Student: How does a helical minibinder grip a surface that mixes histidines, both kinds of charge and only a little hydrophobic area? The target is the transcriptional regulator MraZ from Euzebya: MEEQDDSAEFLGTHHHAMDTKGRLVLPATFRELLKEGMVMTIGYDNCLTLQTTSEWKKTLTTLRSLKTSNPRERLFTRLVASNAEPQTLDKQGRISIPQDLREYARLDKDVAVVGAVTRVEIWDAGRWDEYEGGGLSNLAELSAEFDINIF

The binder starts as: SAEELIEAIAELMEEFQEAYAAARQRYMSYKRRRRAAEEAGEPPPDEERIASLEDRAEEIKDRMNDLTEEYWRRVDEVEEEEEEEEEEEQ

Predicted starting complex, target first:
């Protein structure tokens, strides 16, 4: 049995608004988990990720294991690491998203702040709706593909 | 105080964020039912109901966005006042 007691558990989807300067107030339920600091970087499918500092250390360990001469592993490491930016919450749960990361994730005013178990993901709200809608209709197929049964 | 007003706006933002989530969930649930009916070759559910749910969700989202703009405007006003006071002390 693997222990994950030190890892934050981020659950649920929250719809928030971002201002024109890329400022966002995070959901109250996520603030306590992120108060010791976090790292923002790119995520899969043109979203952004927020990891606690302790989770980011685990990500760095994985990235260091990709020190092979394999150009695809090298590209992956460069993309994740070069776009990583430390962030600190204030007491009101405020963050600022850099413009280049907003462009990568195609963020506009309406965002979805998504709990993804070990990390938070920030999505354009419309793109999240489309992604979720497609995935929900395929839940049983996904379960069968991975040979996983949690219900 | 300015800080108390900012906190009050933040509480309203949270209320509207929750209301929007509920309205959106109802709207998306109806949209999924429409898609399933189309895939089964069945008549779609009530189109006026779907449009009404979309309009309600959109209205709540617009209010949430207005509160967000007011929140940051007032935060900026406080920061500008603090900067002006620091410059005058120098």
């Amino acid at each position: 049995m693997e222990e994950q007691d030190d890892s934050a558990e981020f659950l649920g989807t929250h719809h928030h608004a971002m201002d024109t300067k890329g400022r966002l107030v995070l959901p109250a339920t996520f603030r306590e988990l992120l108060k010791e600091g976090m790292v923002m970087t790119i995520g899969y499918d043109n979203c952004l990720t927020l990891q606690t500092t302790s989770e980011w250390k685990k990500t760095l360990t994985t990235l260091r294991s990709l020190k092979t001469s394999n150009p695809r592993e090298r590209l992956f490491t460069r993309l994740v690491a070069s776009n990583a930016e430390p962030q600190t919450l204030d007491k009101q749960g405020r963050i600022s998203i850099p413009q280049d990361l907003r462009e990568y994730a195609r963020l506009d005013k309406d965002v979805a702040v998504v709990g993804a178990v070990t990390r938070v993901e920030i999505w354009d709200a419309g793109r999240w709706d489309e992604y979720e809608g497609g995935g929900l209709s395929n839940l049983a197929e996904l379960s069968a593909e991975f040979d996983i049964n949690i219900f | 105080s300015a800080e108390e007003l900012i906190e009050a706006i933040a509480e309203l933002m949270e209320e509207f964020q929750e209301a929007y989530a509920a309205a959106r969930q109802r709207y998306m649930s109806y949209k999924r039912r429409r898609r399933a009916a189309e895939e089964a070759g069945e008549p779609p559910p009530d189109e006026e109901r779907i449009a009404s749910l979309e309009d309600r969700a959109e209205e709540i989202k617009d209010r949430m966005n207005d509160l967000t703009e007011e929140y940051w405007r007032r935060v900026d006003e406080v920061e500008e006042e603090e900067e002006e006071e620091e410059e005058e002390e120098q």

Tutor: It has to match charges and hydrogen bonds while covering what nonpolar surface there is. All structures and outcomes here are computed, not measured.

Student: The first round puts glutamine in place of binder Asn65, which touches target Lys109 and Asp110, and phenylalanine in place of Trp72, which lies against target Asp19, Arg23, Leu24, Val25 and Arg94. What happens?

Tutor: The pair comes out ahead in the prediction and becomes the reference. Both keep their partners, while binder Glu69 moves from Lys109 toward target Asp19 and Thr20. The smaller ring may fit better, but neither mutation is isolated.

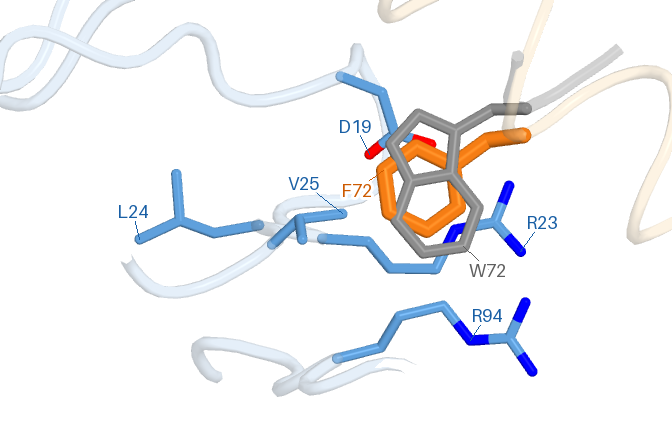
Phenylalanine in place of Trp72 beside Asp19, Arg23, Leu24, Val25 and Arg94, with the old side chain gray, the new orange and target residues blue. Each close-up shows one of several predicted models, with close polar atoms joined by dashes; some don't hold up in repeat predictions, and the text doesn't count them.

Student: What about arginine in place of Lys61, salt-bridged to target Asp110, and histidine in place of Phe72, on that same patch?

Tutor: That ranks far lower. Arg61 touches Asp110 without the bridge. His72 hydrogen-bonds to Arg94 but leaves Leu24 and Val25, which probably prefer a nonpolar ring.

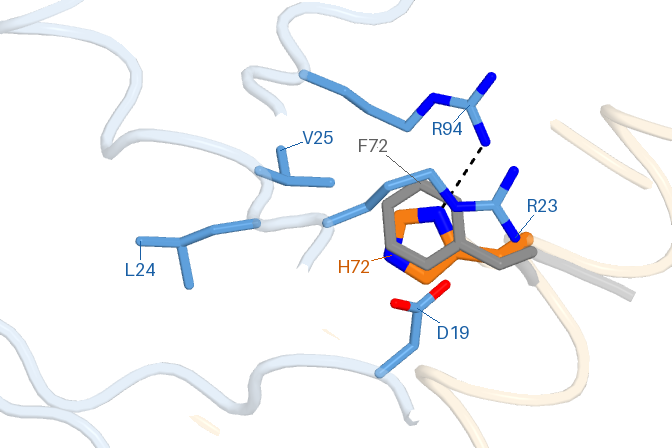
Histidine in place of Phe72, with target Leu24, Val25 and Arg94.

Student: Binder Arg24 hydrogen-bonds to target His15 and pairs with Asp129 and Glu132. Suppose we have tyrosine in place of Arg24, and glutamate in place of Lys61, by Asp110?

Tutor: This is predicted to be very damaging, and no reliable complex emerges. Two positive charges vanish opposite acids, and Glu61 would likely repel Asp110.

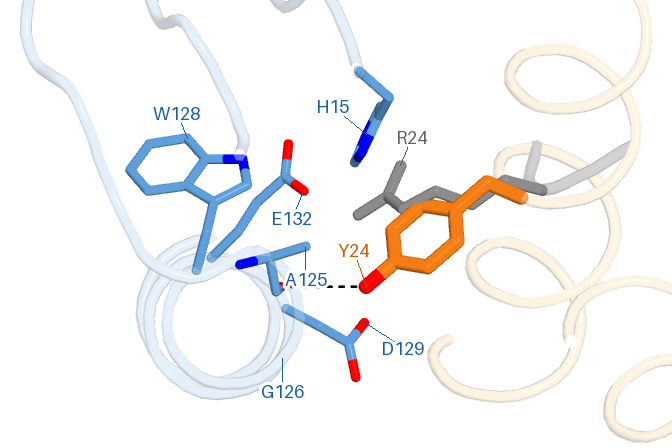
Tyrosine in place of Arg24, with target His15, Asp129 and Glu132.

Student: And histidine in place of Lys61, with tyrosine in place of Gln65, both contacting target Asp110?

Tutor: It underperforms badly in silico, and the binder shifts. His61 still touches Asp110 and Tyr65 touches Lys109, but losing both polar bonds to Asp110 may unseat the helix.

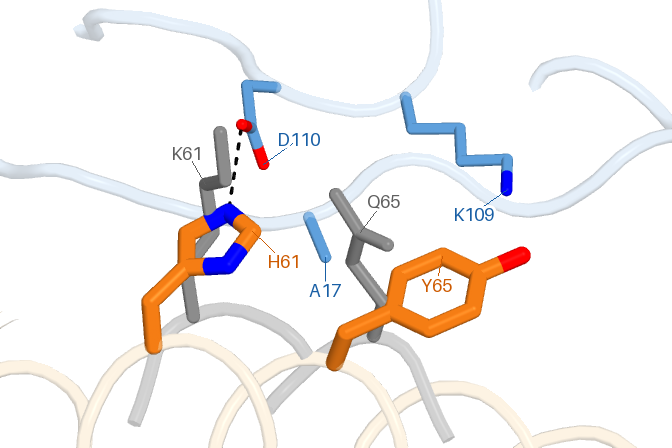
Tyrosine in place of Gln65 and histidine in place of Lys61, near target Lys109 and Asp110.

Student: Next is serine in place of Glu69, which hydrogen-bonds to target Thr20's backbone, and leucine in place of Phe72, over Leu24 and Val25.

Tutor: A much poorer predicted binder results, with its placement uncertain. Leucine is nonpolar too, so the flat ring may matter, or the lost hydrogen bond.

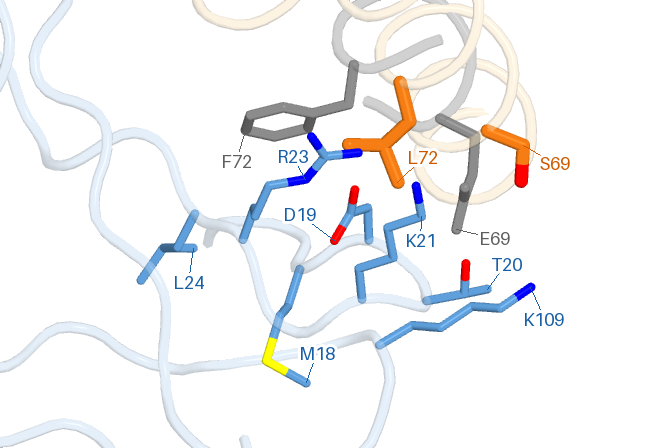
Leucine in place of Phe72 and serine in place of Glu69, overlaid on the earlier pose near target Thr20 and Leu24.

Student: How about histidine in place of Arg24, by target His15 and Asp129, and alanine in place of Tyr71, which touches Val25 and hydrogen-bonds to Arg94?

Tutor: It falls far behind in the prediction, without a dependable pose. Alanine would strip away both ring and hydroxyl, though either mutation could be responsible.

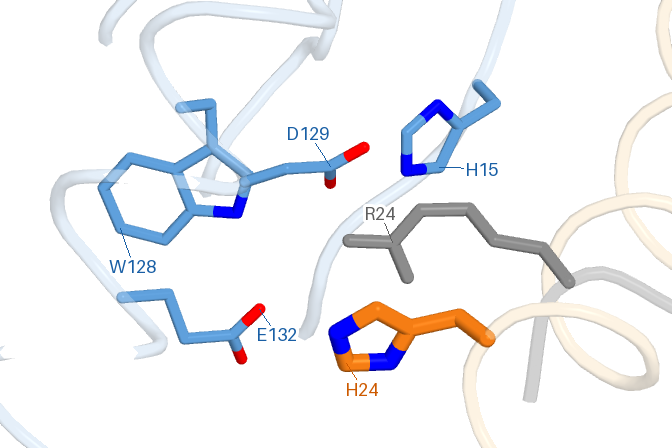
Histidine in place of Arg24, overlaid on the earlier pose near target His15 and Asp129.

Student: Then glutamate in place of Tyr20, which rests on target His15, and phenylalanine in place of Tyr71, Arg94's partner?

Tutor: The design ranks much lower and cannot be placed confidently. One removes a ring from His15, the other a hydroxyl from Arg94; both losses could matter.

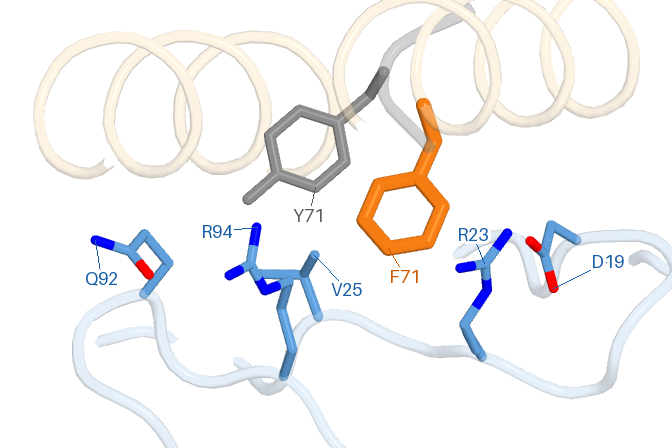
Phenylalanine in place of Tyr71, overlaid on the earlier pose near target Val25 and Arg94.

Student: Consider valine in place of Phe72, on the Val25 patch, and asparagine in place of Asp76, salt-bridged to target Lys21 and Arg23.

Tutor: The predicted damage is large, leaving no trustworthy pose. Valine is probably too short, and neutral asparagine cannot form those bridges.

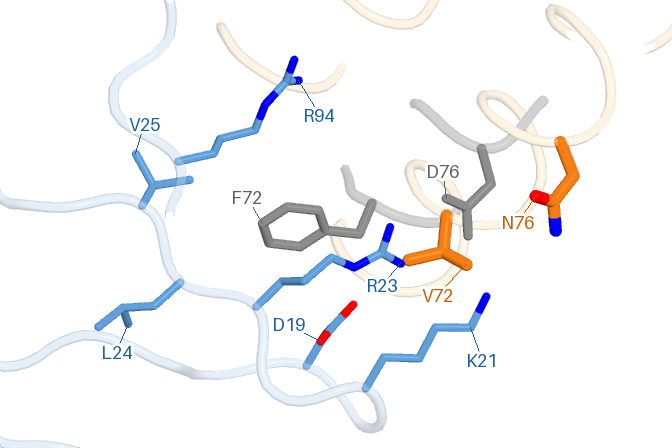
Valine in place of Phe72 and asparagine in place of Asp76, overlaid on the earlier pose near target Lys21, Arg23 and Val25.

Student: What of alanine in place of Arg35, which grazes target Gly133, and phenylalanine in place of Met64, lying along His15, His16 and Ala17?

Tutor: It ranks lower. Ala35 makes no lasting contact, Phe64 loses His15, and binder Gln17 trades its hydrogen bond to His16 for one to His15's backbone. Flexible methionine may follow this strand better.

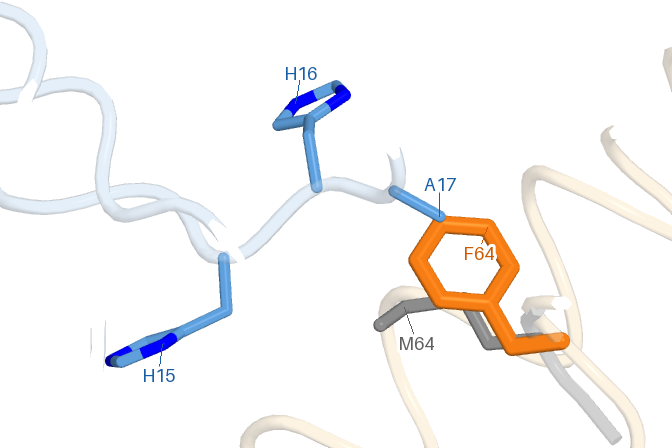
Phenylalanine in place of Met64, with target His15, His16 and Ala17.

Student: Now histidine in place of Arg24, by target His15, Asp129 and Glu132, and arginine in place of Lys61, by Asp110?

Tutor: Together they outperform the reference in silico and replace it. His24 lies against His15 and hydrogen-bonds to Asp129, while Arg61 keeps the salt bridge, so both acids retain partners. Each appeared earlier in a losing pair, which suggests that their companions, His72 and Ala71, did the harm.

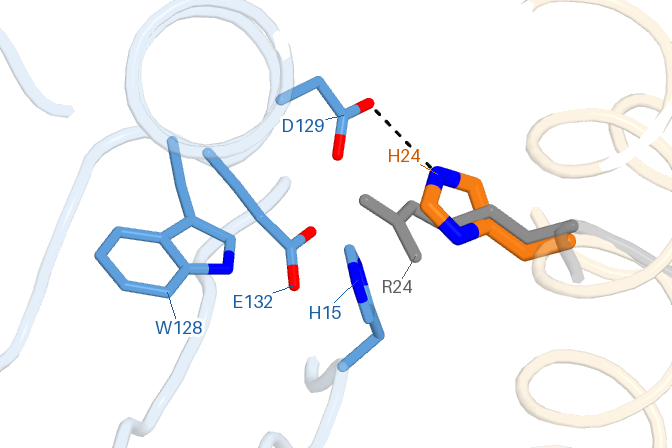
Histidine in place of Arg24, with target His15, Asp129 and Glu132.

Student: Take valine in place of Glu69, by target Asp19 and Thr20, and threonine in place of Phe72, over Leu24 and Val25.

Tutor: That is a far poorer predicted binder, with no settled pose. Threonine likely covers too little, and valine cannot bond to Thr20.

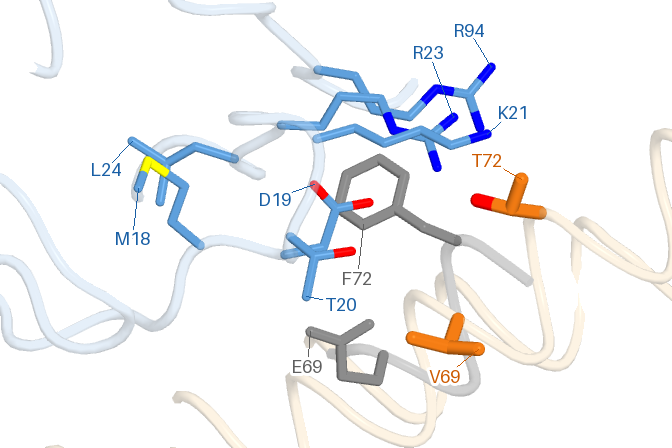
Threonine in place of Phe72 and valine in place of Glu69, overlaid on the earlier pose near target Asp19, Thr20 and Leu24.

Student: And phenylalanine in place of Val75, against target Arg94, with serine in place of Asp76, between Lys21 and Arg23?

Tutor: It ranks far lower, and its position is unresolved. The ring may crowd Arg94, while serine gives up the negative charge.

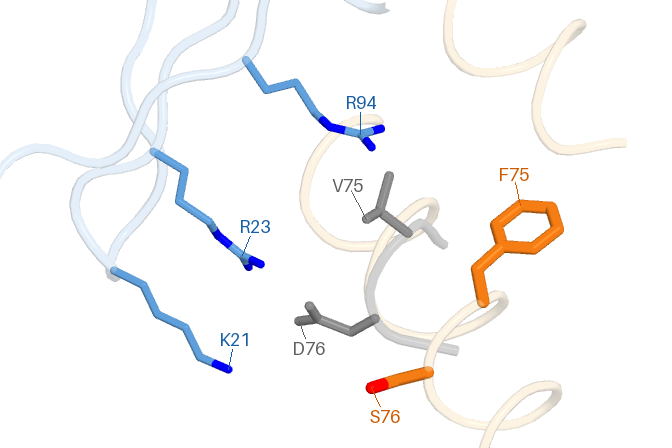
Serine in place of Asp76 and phenylalanine in place of Val75, overlaid on the earlier pose near target Lys21, Arg23 and Arg94.

Student: What about phenylalanine in place of Met64, on target His15 and His16, and proline in place of Glu69, by Thr20?

Tutor: This comes out far behind in the prediction, with no convincing complex. Phe64 has already featured in a loss, and proline probably disrupts the second helix.

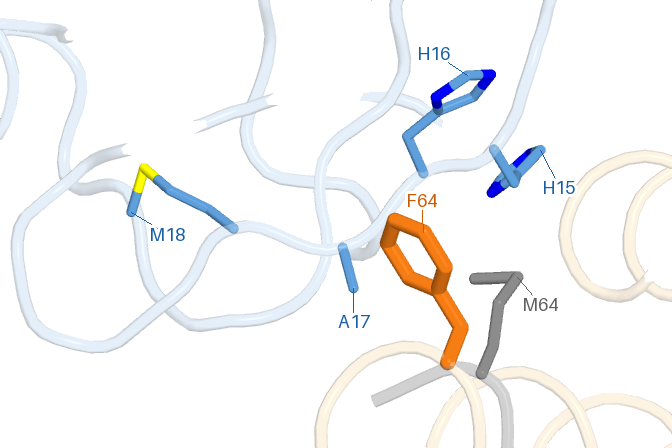
Phenylalanine in place of Met64, overlaid on the earlier pose near target His15 and His16.

Student: Suppose arginine returns in place of His24, by target His15 and Asp129, with histidine in place of Gln65, by Lys109 and Asp110?

Tutor: It underperforms in silico. Arg24 forms a salt bridge with Asp129 and His65 keeps glutamine's partners, so the contacts don't explain the drop.

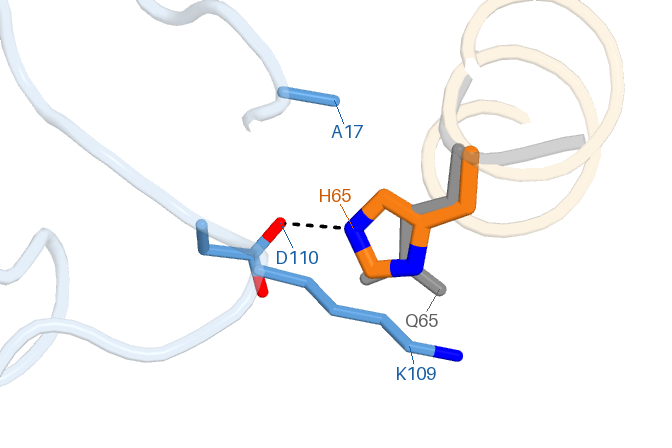
Histidine in place of Gln65, with target Lys109 and Asp110.

Student: Then leucine in place of Met13, which touches target Val25, and threonine in place of Ala21, which has no lasting contact?

Tutor: The pair is predicted to be advantageous and becomes the reference. Leu13 only brushes Val25, but Thr21 hydrogen-bonds to target His15's backbone, a plausible source of the gain. Binder Arg32 gains a salt bridge to Glu132, while the bridges from binder Glu14 to Arg31 and Arg61 to Asp110 disappear.

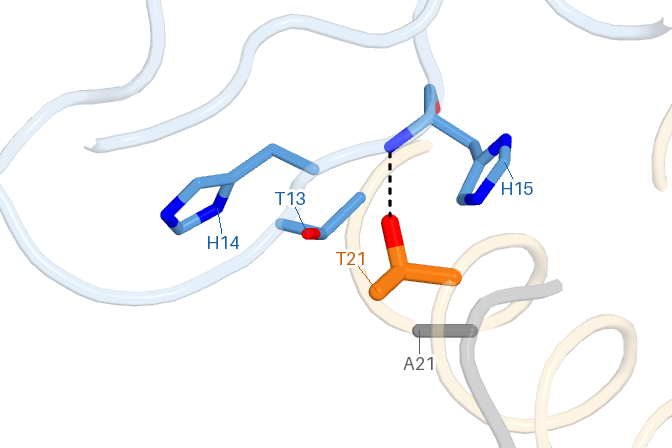
Threonine in place of Ala21, with target Thr13, His14 and His15.

Student: How about isoleucine in place of Thr21 and isoleucine in place of Gln65, which hydrogen-bond to target His15 and Asp110 respectively?

Tutor: The variant ranks lower. Ile21 touches His14 and His15, and Ile65 touches Lys109, but nonpolar contact apparently doesn't repay the two lost bonds.

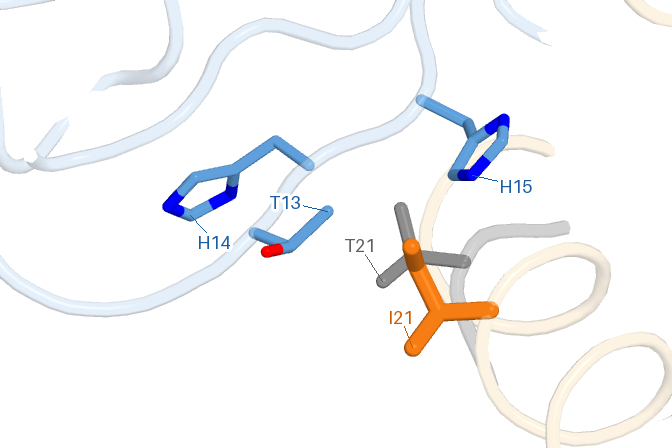
Isoleucine in place of Thr21, with target His14 and His15.

Student: And methionine in place of Arg61, with aspartate in place of Gln65, both at target Asp110?

Tutor: That makes a poorer predicted binder. Met61 still touches Asp110. Asp65 pairs with Lys109 but sits near Asp110, probably repelling it, and binder Tyr71 loses its hydrogen bond to Arg94.

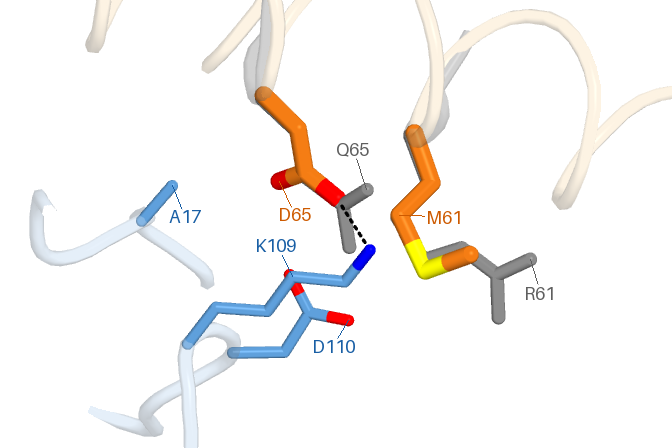
Aspartate in place of Gln65 and methionine in place of Arg61, near target Lys109 and Asp110.

Student: What about tyrosine in place of Arg61, against target Asp110, and phenylalanine in place of Glu69, by Asp19 and Thr20?

Tutor: It comes out behind in the prediction. The rings touch Asp110 and Asp19, but the hydrogen bond to Thr20 goes, as does Gln65's to Asp110. Those losses may outweigh relieving the repulsion between Glu69 and Asp19.

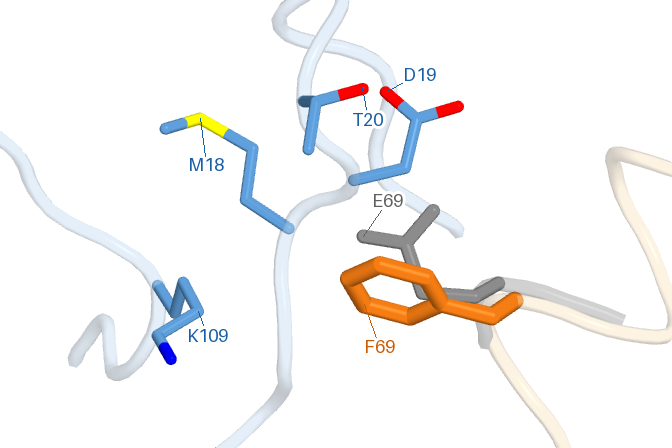
Phenylalanine in place of Glu69, with target Asp19 and Thr20.

Student: Which design stands highest overall?

Tutor: The one carrying Leu13, Thr21, His24, Arg61, Gln65 and Phe72. It ranks far above the start, with a confidently predicted interface: SAEELIEAIAELLEEFQEAYTAAHQRYMSYKRRRRAAEEAGEPPPDEERIASLEDRAEEIRDRMQDLTEEYFRRVDEVEEEEEEEEEEEQ

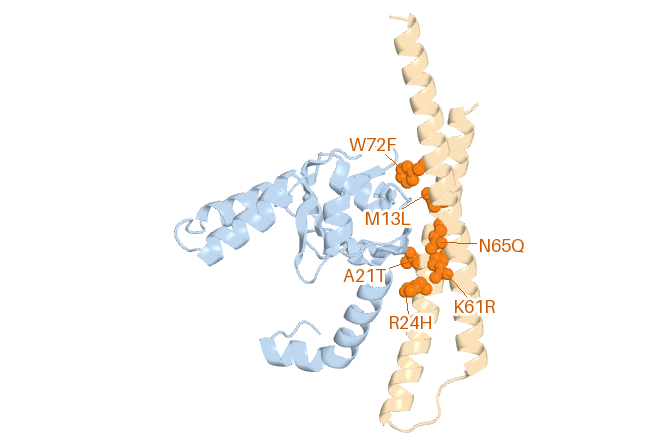
The final complex, target pale blue and binder pale orange, with side chains that differ from the start as orange spheres.

Student: So what does this target want?

Tutor: Mutations came in pairs, so individual preferences are inferences. On the binder's second helix, the predictions favor phenylalanine at 72 over target Leu24 and Val25, tyrosine at 71 for Arg94, compact valine at 75, and aspartate at 76 for Lys21 and Arg23. They favor a positive residue at 61 and glutamine at 65 facing Asp110, flexible methionine at 64, and glutamate at 69 reaching Thr20. On the first helix, they favor Tyr20, Thr21 and His24 around target His15, with His24 also reaching Asp129. They disfavor small or polar residues at 72, acids beside Asp110, proline within the helix, and trading hydrogen bonds for nonpolar bulk.